The target is a UPF0033 domain-containing protein from Gammaproteobacteria.

Target sequence: MSEEIVDARNLLCPMPVIKIQNAVLKAEAGQKISIMCTDPGVKNDIPAWCRINGHNIESIKESGSIITIIVEVCNHS

Starting nanobody, numbered sequentially rather than by an antibody scheme: QLQLVESGGGLVQAGGSMRLSCAASRNDYAITLGWHRQAPGKQRELVAKIFEDITRYADSVKGRFTISRDNTKNTVYLQMNSLKVEDTAVYYCAAFDFRDMEWYWGQGTQVTVSS

Co-folded model of the target and the binder:
Amino acid sequence: MSEEIVDARNLLCPMPVIKIQNAVLKAEAGQKISIMCTDPGVKNDIPAWCRINGHNIESIKESGSIITIIVEVCNHS
Amino acid sequence: QLQLVESGGGLVQAGGSMRLSCAASRNDYAITLGWHRQAPGKQRELVAKIFEDITRYADSVKGRFTISRDNTKNTVYLQMNSLKVEDTAVYYCAAFDFRDMEWYWGQGTQVTVSS
Repeated sequence: MSEEIVDARNLLCPMPVIKIQNAVLKAEAGQKISIMCTDPGVKNDIPAWCRINGHNIESIKESGSIITIIVEVCNHS
Repeated sequence: QLQLVESGGGLVQAGGSMRLSCAASRNDYAITLGWHRQAPGKQRELVAKIFEDITRYADSVKGRFTISRDNTKNTVYLQMNSLKVEDTAVYYCAAFDFRDMEWYWGQGTQVTVSS
């Protein structure tokens, strides 16, 4: 149970950030969450949310219009 | 501007129970609500969060505290059971607003657990 996949394609901010938060609420520290997005604003907003809330960005990859971000859950504080 | 008002704190004996309430000026899909606490000389720490029906608790309170909300009243509650002296702290209602990516805090309410 190490990686959860979240579909946030065709959603505009703040909806992808809300979906990553919901996945993190259910996750344990060390778990990775892969979120698929199409709103280019996620490249700023998801990392900002992670920094404010103490989680790591493992990668941001783009293929066509799809932006895939992998978040590592660190701790809940 | 999001506003949060706590109530329900006070003095309670160890082993007792207490319920805190927080009234929020808004409670919609873009706001996560929760409780944090700060004991004397310690850093503020998360106690519990709730978004929709998803909840998260600090390990130190699991099984003893329950967060819930009433969306019709824009109110979040913290039911605290089996209280310990270590639970003594100022308890803050907190909200994260995704529209501006900021935390908002209530004024705090003192909870004192005596032995």

All structures and binding outcomes here are computed predictions, and none has been measured.

The nanobody's I54, in CDR2, rests against N22, L25 and K26 on a target helix. How does I54Y affect the bound state? It is predicted to destabilise it. The variant has no reliable pose, so we can only infer that a broad aromatic ring suits this patch less well than a compact, branched side chain.

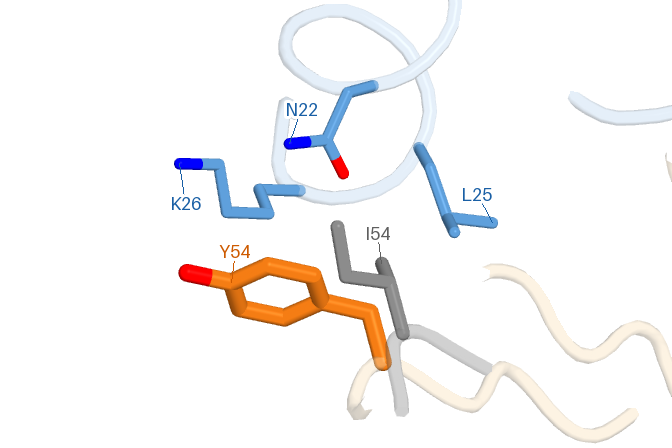
I54Y beside target N22, L25 and K26, with the old side chain in gray, the new one in orange and target residues in blue. The close-ups each come from a single predicted structure, whose polar contacts are dashed; some don't hold up in repeat predictions, and the text doesn't count them.

Also in CDR2, R56 hydrogen-bonds to the target backbone at L25 and A27, forms a salt bridge with E28, and lies against L25 and H76, hydrogen-bonding to the latter too. Would R56H help or hurt the interaction? It is predicted to hurt badly, leaving the nanobody's placement uncertain. Histidine is shorter and mostly neutral, so it probably cannot replace arginine's reach and hydrogen bond donors.

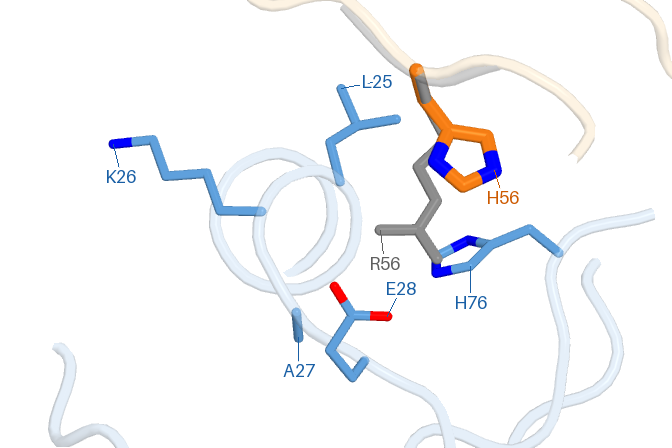
R56H laid onto the earlier design's pose, with target L25, K26, A27, E28 and H76.

Is binding enhanced by I54M, which swaps the isoleucine against target N22, L25 and K26 for methionine? No, predicted binding is greatly diminished, and no clear pose emerges. Both residues are hydrophobic, which suggests that isoleucine's stiffer, branched shape matters too.

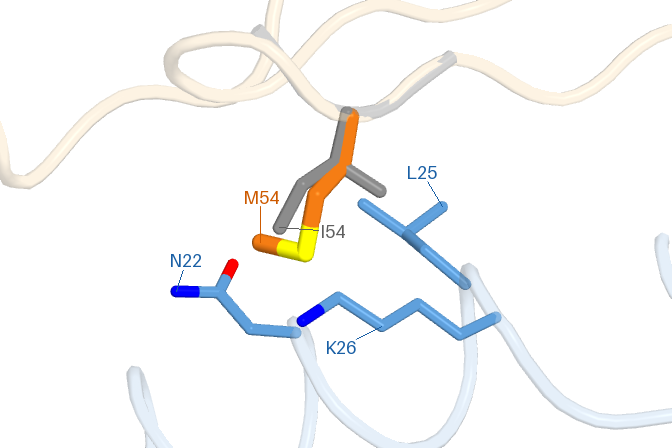
I54M overlaid on the earlier pose, with target N22, L25 and K26.

In CDR3, M101 touches the target's V17, A48 and W49. What does M101F do to the bound state? The modelled complex is less stable, and its geometry is uncertain. A flexible methionine may settle among these hydrophobic residues more easily than a rigid ring.

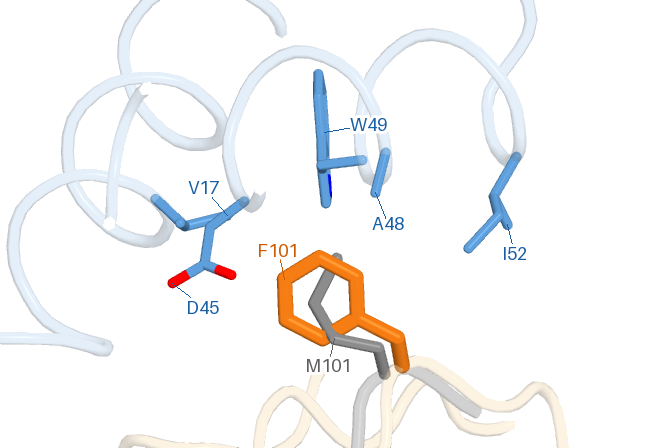
M101F with target V17, D45, A48, W49 and I52.

Nearby in CDR3, F98 nestles among target P14, V17, I18, Q21 and W49. Would F98H help or hurt? It is expected to hurt a great deal. There is no trustworthy pose to inspect, but a smaller, polar ring is plausibly a poor match for this largely hydrophobic surface.

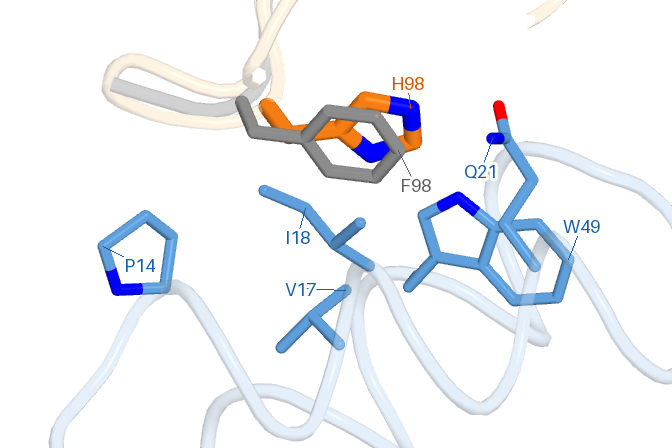
F98H overlaid on the earlier pose, with target P14, V17, I18, Q21 and W49.

A30, in CDR1, only grazes the target's I18. Does A30L enhance binding? Yes, predicted binding improves, and this variant becomes the best design so far.

The leucine brushes target P14 and I18. Elsewhere, the nanobody's R56 gains a hydrogen bond to the backbone of target V24, while its Y29 loses contact with target M15 and I18. Since the leucine's own contacts are so light, the benefit may come from a small resettling of the interface.

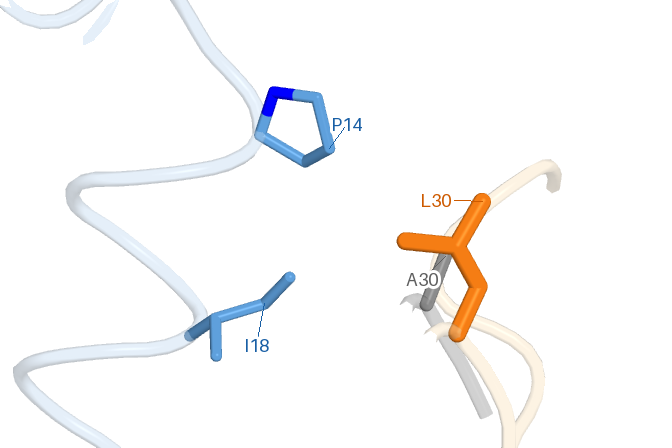
A30L with target P14 and I18.

With A30L carried forward, how does F51I, at a CDR2 position that leans on target I18 and N22, affect the bound state? It is strongly destabilising in the prediction, with no dependable pose. Isoleucine is still hydrophobic, but it probably cannot cover the helix surface as the flat ring does.

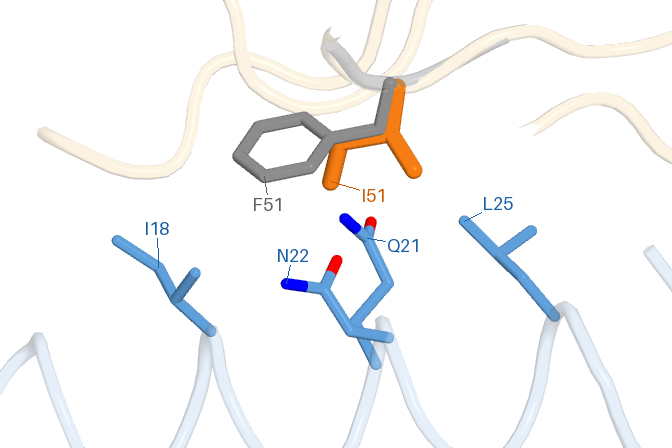
F51I overlaid on the earlier pose, with target I18, Q21, N22 and L25.

CDR2's K49 lies against the target's L25. Would K49R help or hurt the interaction? The computed interaction suffers badly, and the binding geometry is unresolved. The positive charge is preserved, so the trouble may lie in fitting arginine's wider head where a slender lysine sits.

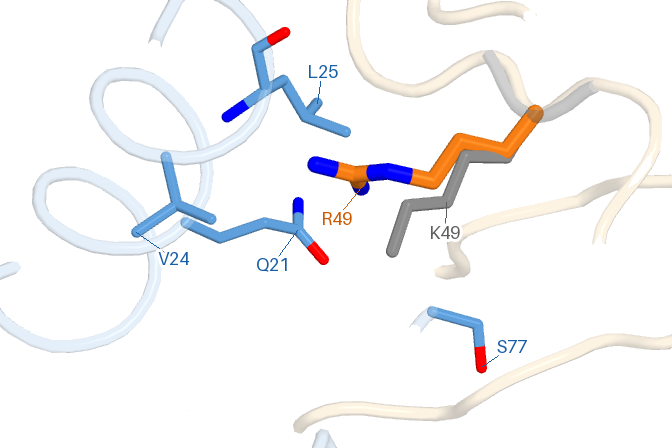
K49R overlaid on the earlier pose, with target Q21, V24, L25 and S77.

T32, in CDR1, both presses against target Q21 and hydrogen-bonds to it. Is binding enhanced by T32S? No, predicted binding drops sharply, without a convincing pose. Serine keeps the hydroxyl but lacks the methyl group, which may both fill space and hold that hydroxyl in position.

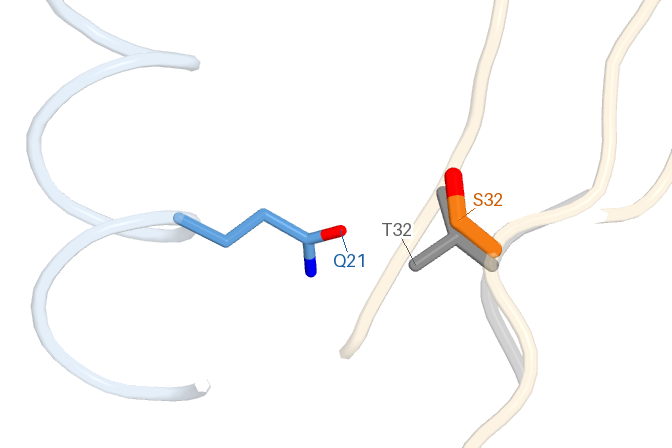
T32S overlaid on the earlier pose, with target Q21.

CDR2's E52 makes no lasting contact with the target. What is the impact of E52D on the bound state? Its predicted stability is essentially unaltered, and E52 stays. Aspartate finds no steady partner either, so shortening this acidic side chain probably changes little at the interface.

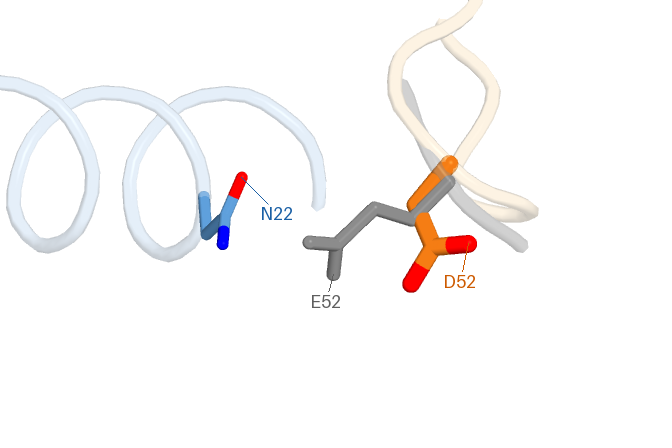
E52D with target N22.

In the best design so far, R56 rests on target L25 and hydrogen-bonds to the backbone of V24, L25 and A27. Would R56G help or hurt? It is predicted to hurt severely, and the nanobody cannot be placed with confidence. The target helix gives way to a loop here, and such helix ends typically expose carbonyl oxygens. Arginine is likely a good partner for them, whereas glycine has no side chain to offer.

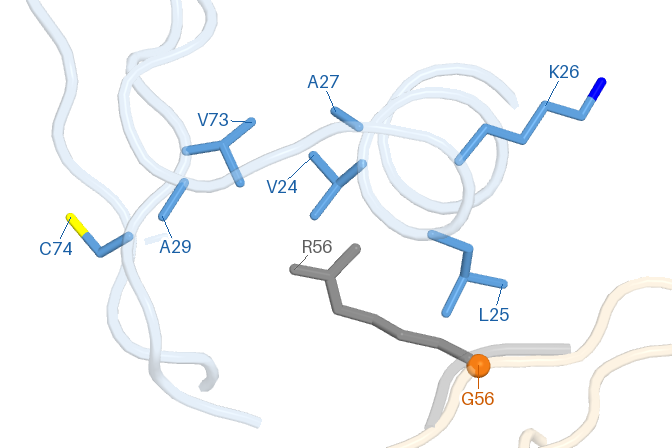
R56G overlaid on the earlier pose, with target V24, L25, K26, A27, A29, V73 and C74.

The nanobody's F98 now contacts target V17, I18, Q21 and W49. Does F98N enhance binding? No, modelled binding is diminished.

Asparagine hydrogen-bonds to Q21 but gives up the ring's packing. The nanobody's L30 settles onto target I18, while T32 loses its packing against target Q21, R56 its bond to target V24, and M101 its contact with target A48. The new hydrogen bond apparently cannot repay the lost hydrophobic contact, which agrees with histidine's poor showing here.

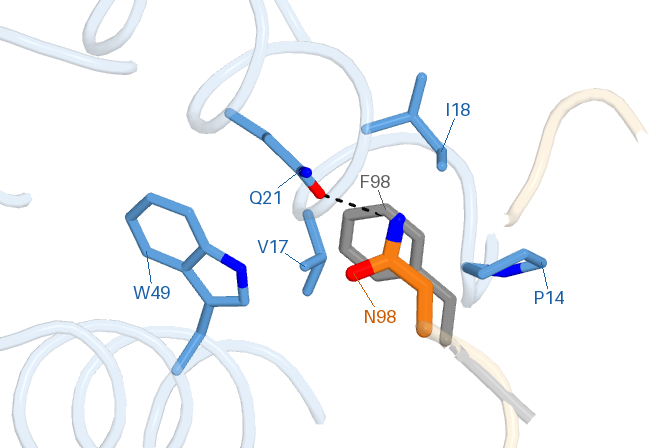
F98N with target P14, V17, I18, Q21 and W49.

D28, in CDR1, has no consistent contact with the target. How does D28L affect the bound state? It is predicted to stabilise it, and D28L joins A30L in the best design so far.

The leucine does not steadily touch the target either. The nanobody's M101 gains contact with target V17, while R56 loses its bond to target V24 and F98 its contact with target W49. These shifts do not explain the improvement, though an effect on loop shape or overall charge is possible.

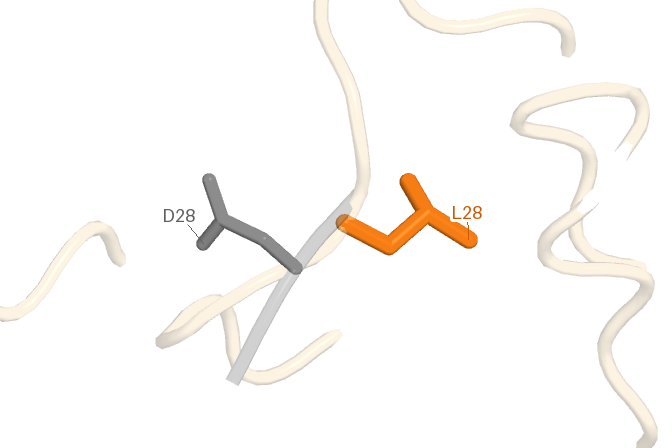
D28L, with no target residue close enough to be drawn.

In this updated design, K49 touches target L25 and H76 and hydrogen-bonds to H76. Would K49Y help or hurt? It is expected to hurt greatly, and no credible pose is found. Tyrosine removes the charge, but arginine keeps it and also fares badly, so a bulkier end group is the likelier common problem.

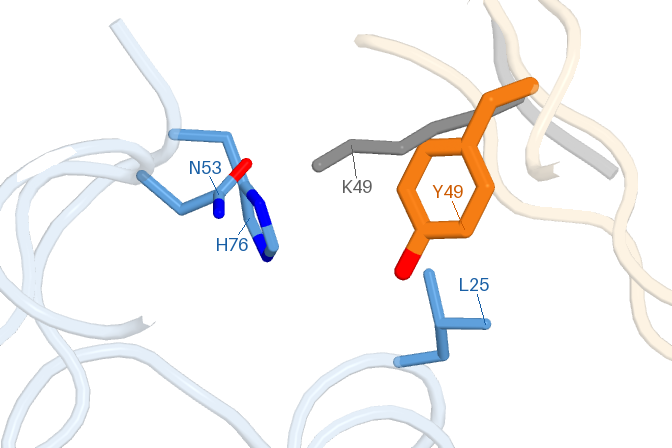
K49Y overlaid on the earlier pose, with target L25, N53 and H76.

The nanobody's I54 still sits against target N22, L25 and K26. Is binding enhanced by I54Y now that A30L and D28L are present? No, predicted binding is again diminished. This time there is a pose to read: tyrosine touches the same residues, and the nanobody's F96 gains contact with target I52. The contacts alone do not account for the loss, which may reflect a less comfortable fit for the ring.

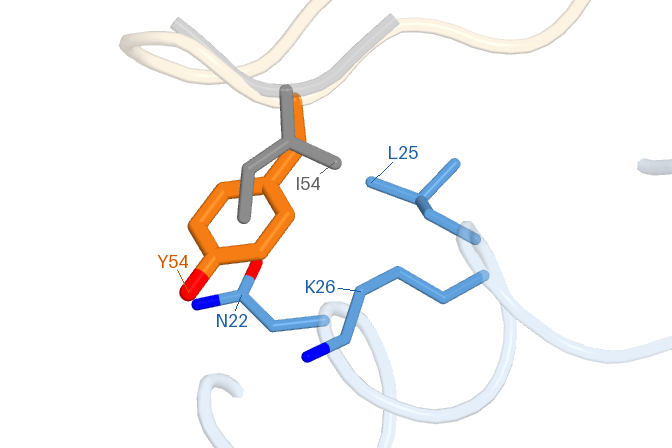
I54Y with target N22, L25 and K26.

What happens to the bound state with I54D, which puts an acid where isoleucine meets target N22, L25 and K26? The prediction is a large destabilisation, with no settled pose. Aspartate could in principle pair with K26, but losing hydrophobic packing and placing a charge beside L25 probably cost more.

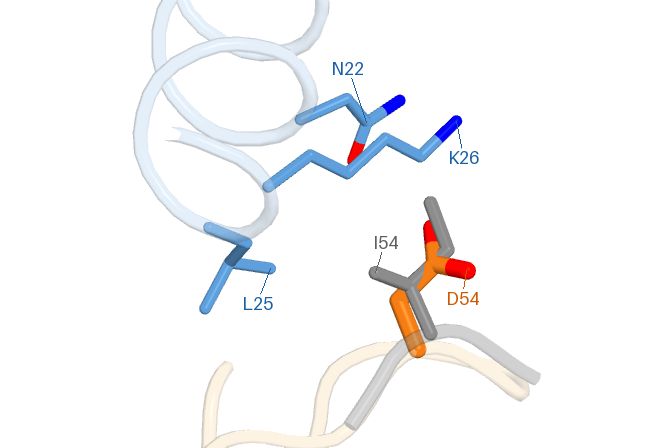
I54D with target N22, L25 and K26.

W103, in CDR3, hydrogen-bonds to N53 on a target helix. Would W103K help or hurt the interaction? It is predicted to help, and the mutation is kept.

The new lysine lies against target I52, and the nanobody's K49 takes over hydrogen bonding to N53. In CDR3, F96 gains contact with target I52 and F98 regains target W49. Removing the bulky tryptophan may let the neighbouring side chains close in on this helix.

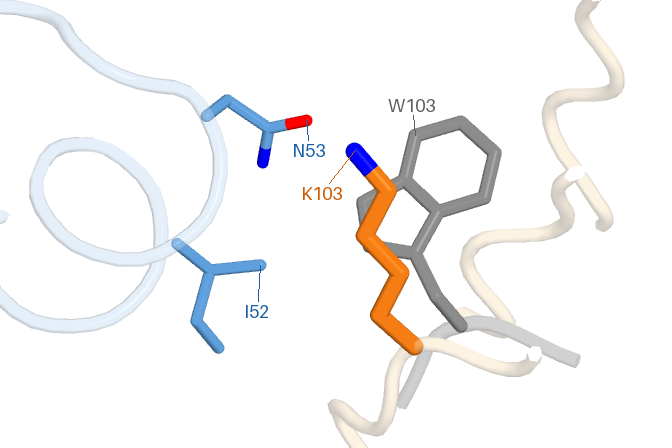
W103K with target I52 and N53.

The best design overall combines D28L, A30L and W103K. Its predicted binding is far better than that of the starting nanobody, and its interface is modelled with confidence.

Final sequence: QLQLVESGGGLVQAGGSMRLSCAASRNLYLITLGWHRQAPGKQRELVAKIFEDITRYADSVKGRFTISRDNTKNTVYLQMNSLKVEDTAVYYCAAFDFRDMEKYWGQGTQVTVSS

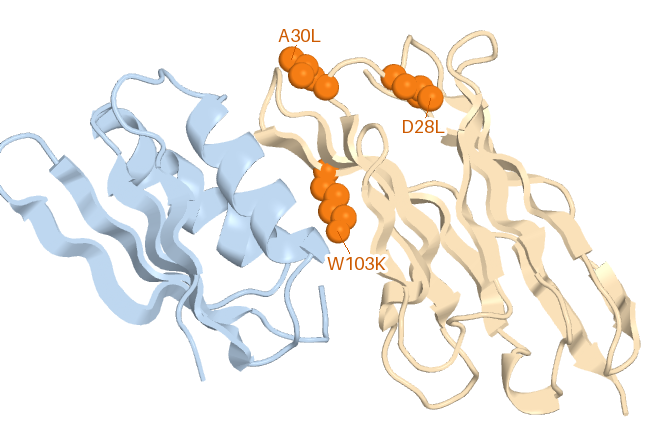
The whole final complex, with the target in pale blue, the nanobody in pale orange and the side chains that differ from the start as orange spheres.

So what does this target want from a binder? Along the target helix from V17 to K26, the predictions favor closely matched shapes: threonine at nanobody position 32 for Q21, an aromatic ring at 51 for I18 and Q21, and a branched isoleucine at 54 for N22, L25 and K26. They also favor a slender lysine at 49, between target L25 and N53, and arginine at 56 to reach the backbone where the helix ends.

Around target V17, W49 and I52, the predictions favor phenylalanine at nanobody position 98, flexible methionine at 101 and lysine over tryptophan at 103. The nanobody's F96 packs here too, though no variant tests it. In CDR1, leucines at 28 and 30 are preferred despite little direct contact.

The mutations to avoid, by these predictions, are polar replacements at 54 or 98, rings at 49, 54 or 101, and shorter side chains at 56. Even conservative swaps such as T32S, K49R and I54M carry large predicted costs, so at these positions keeping the chemical class without the shape appears not to be enough.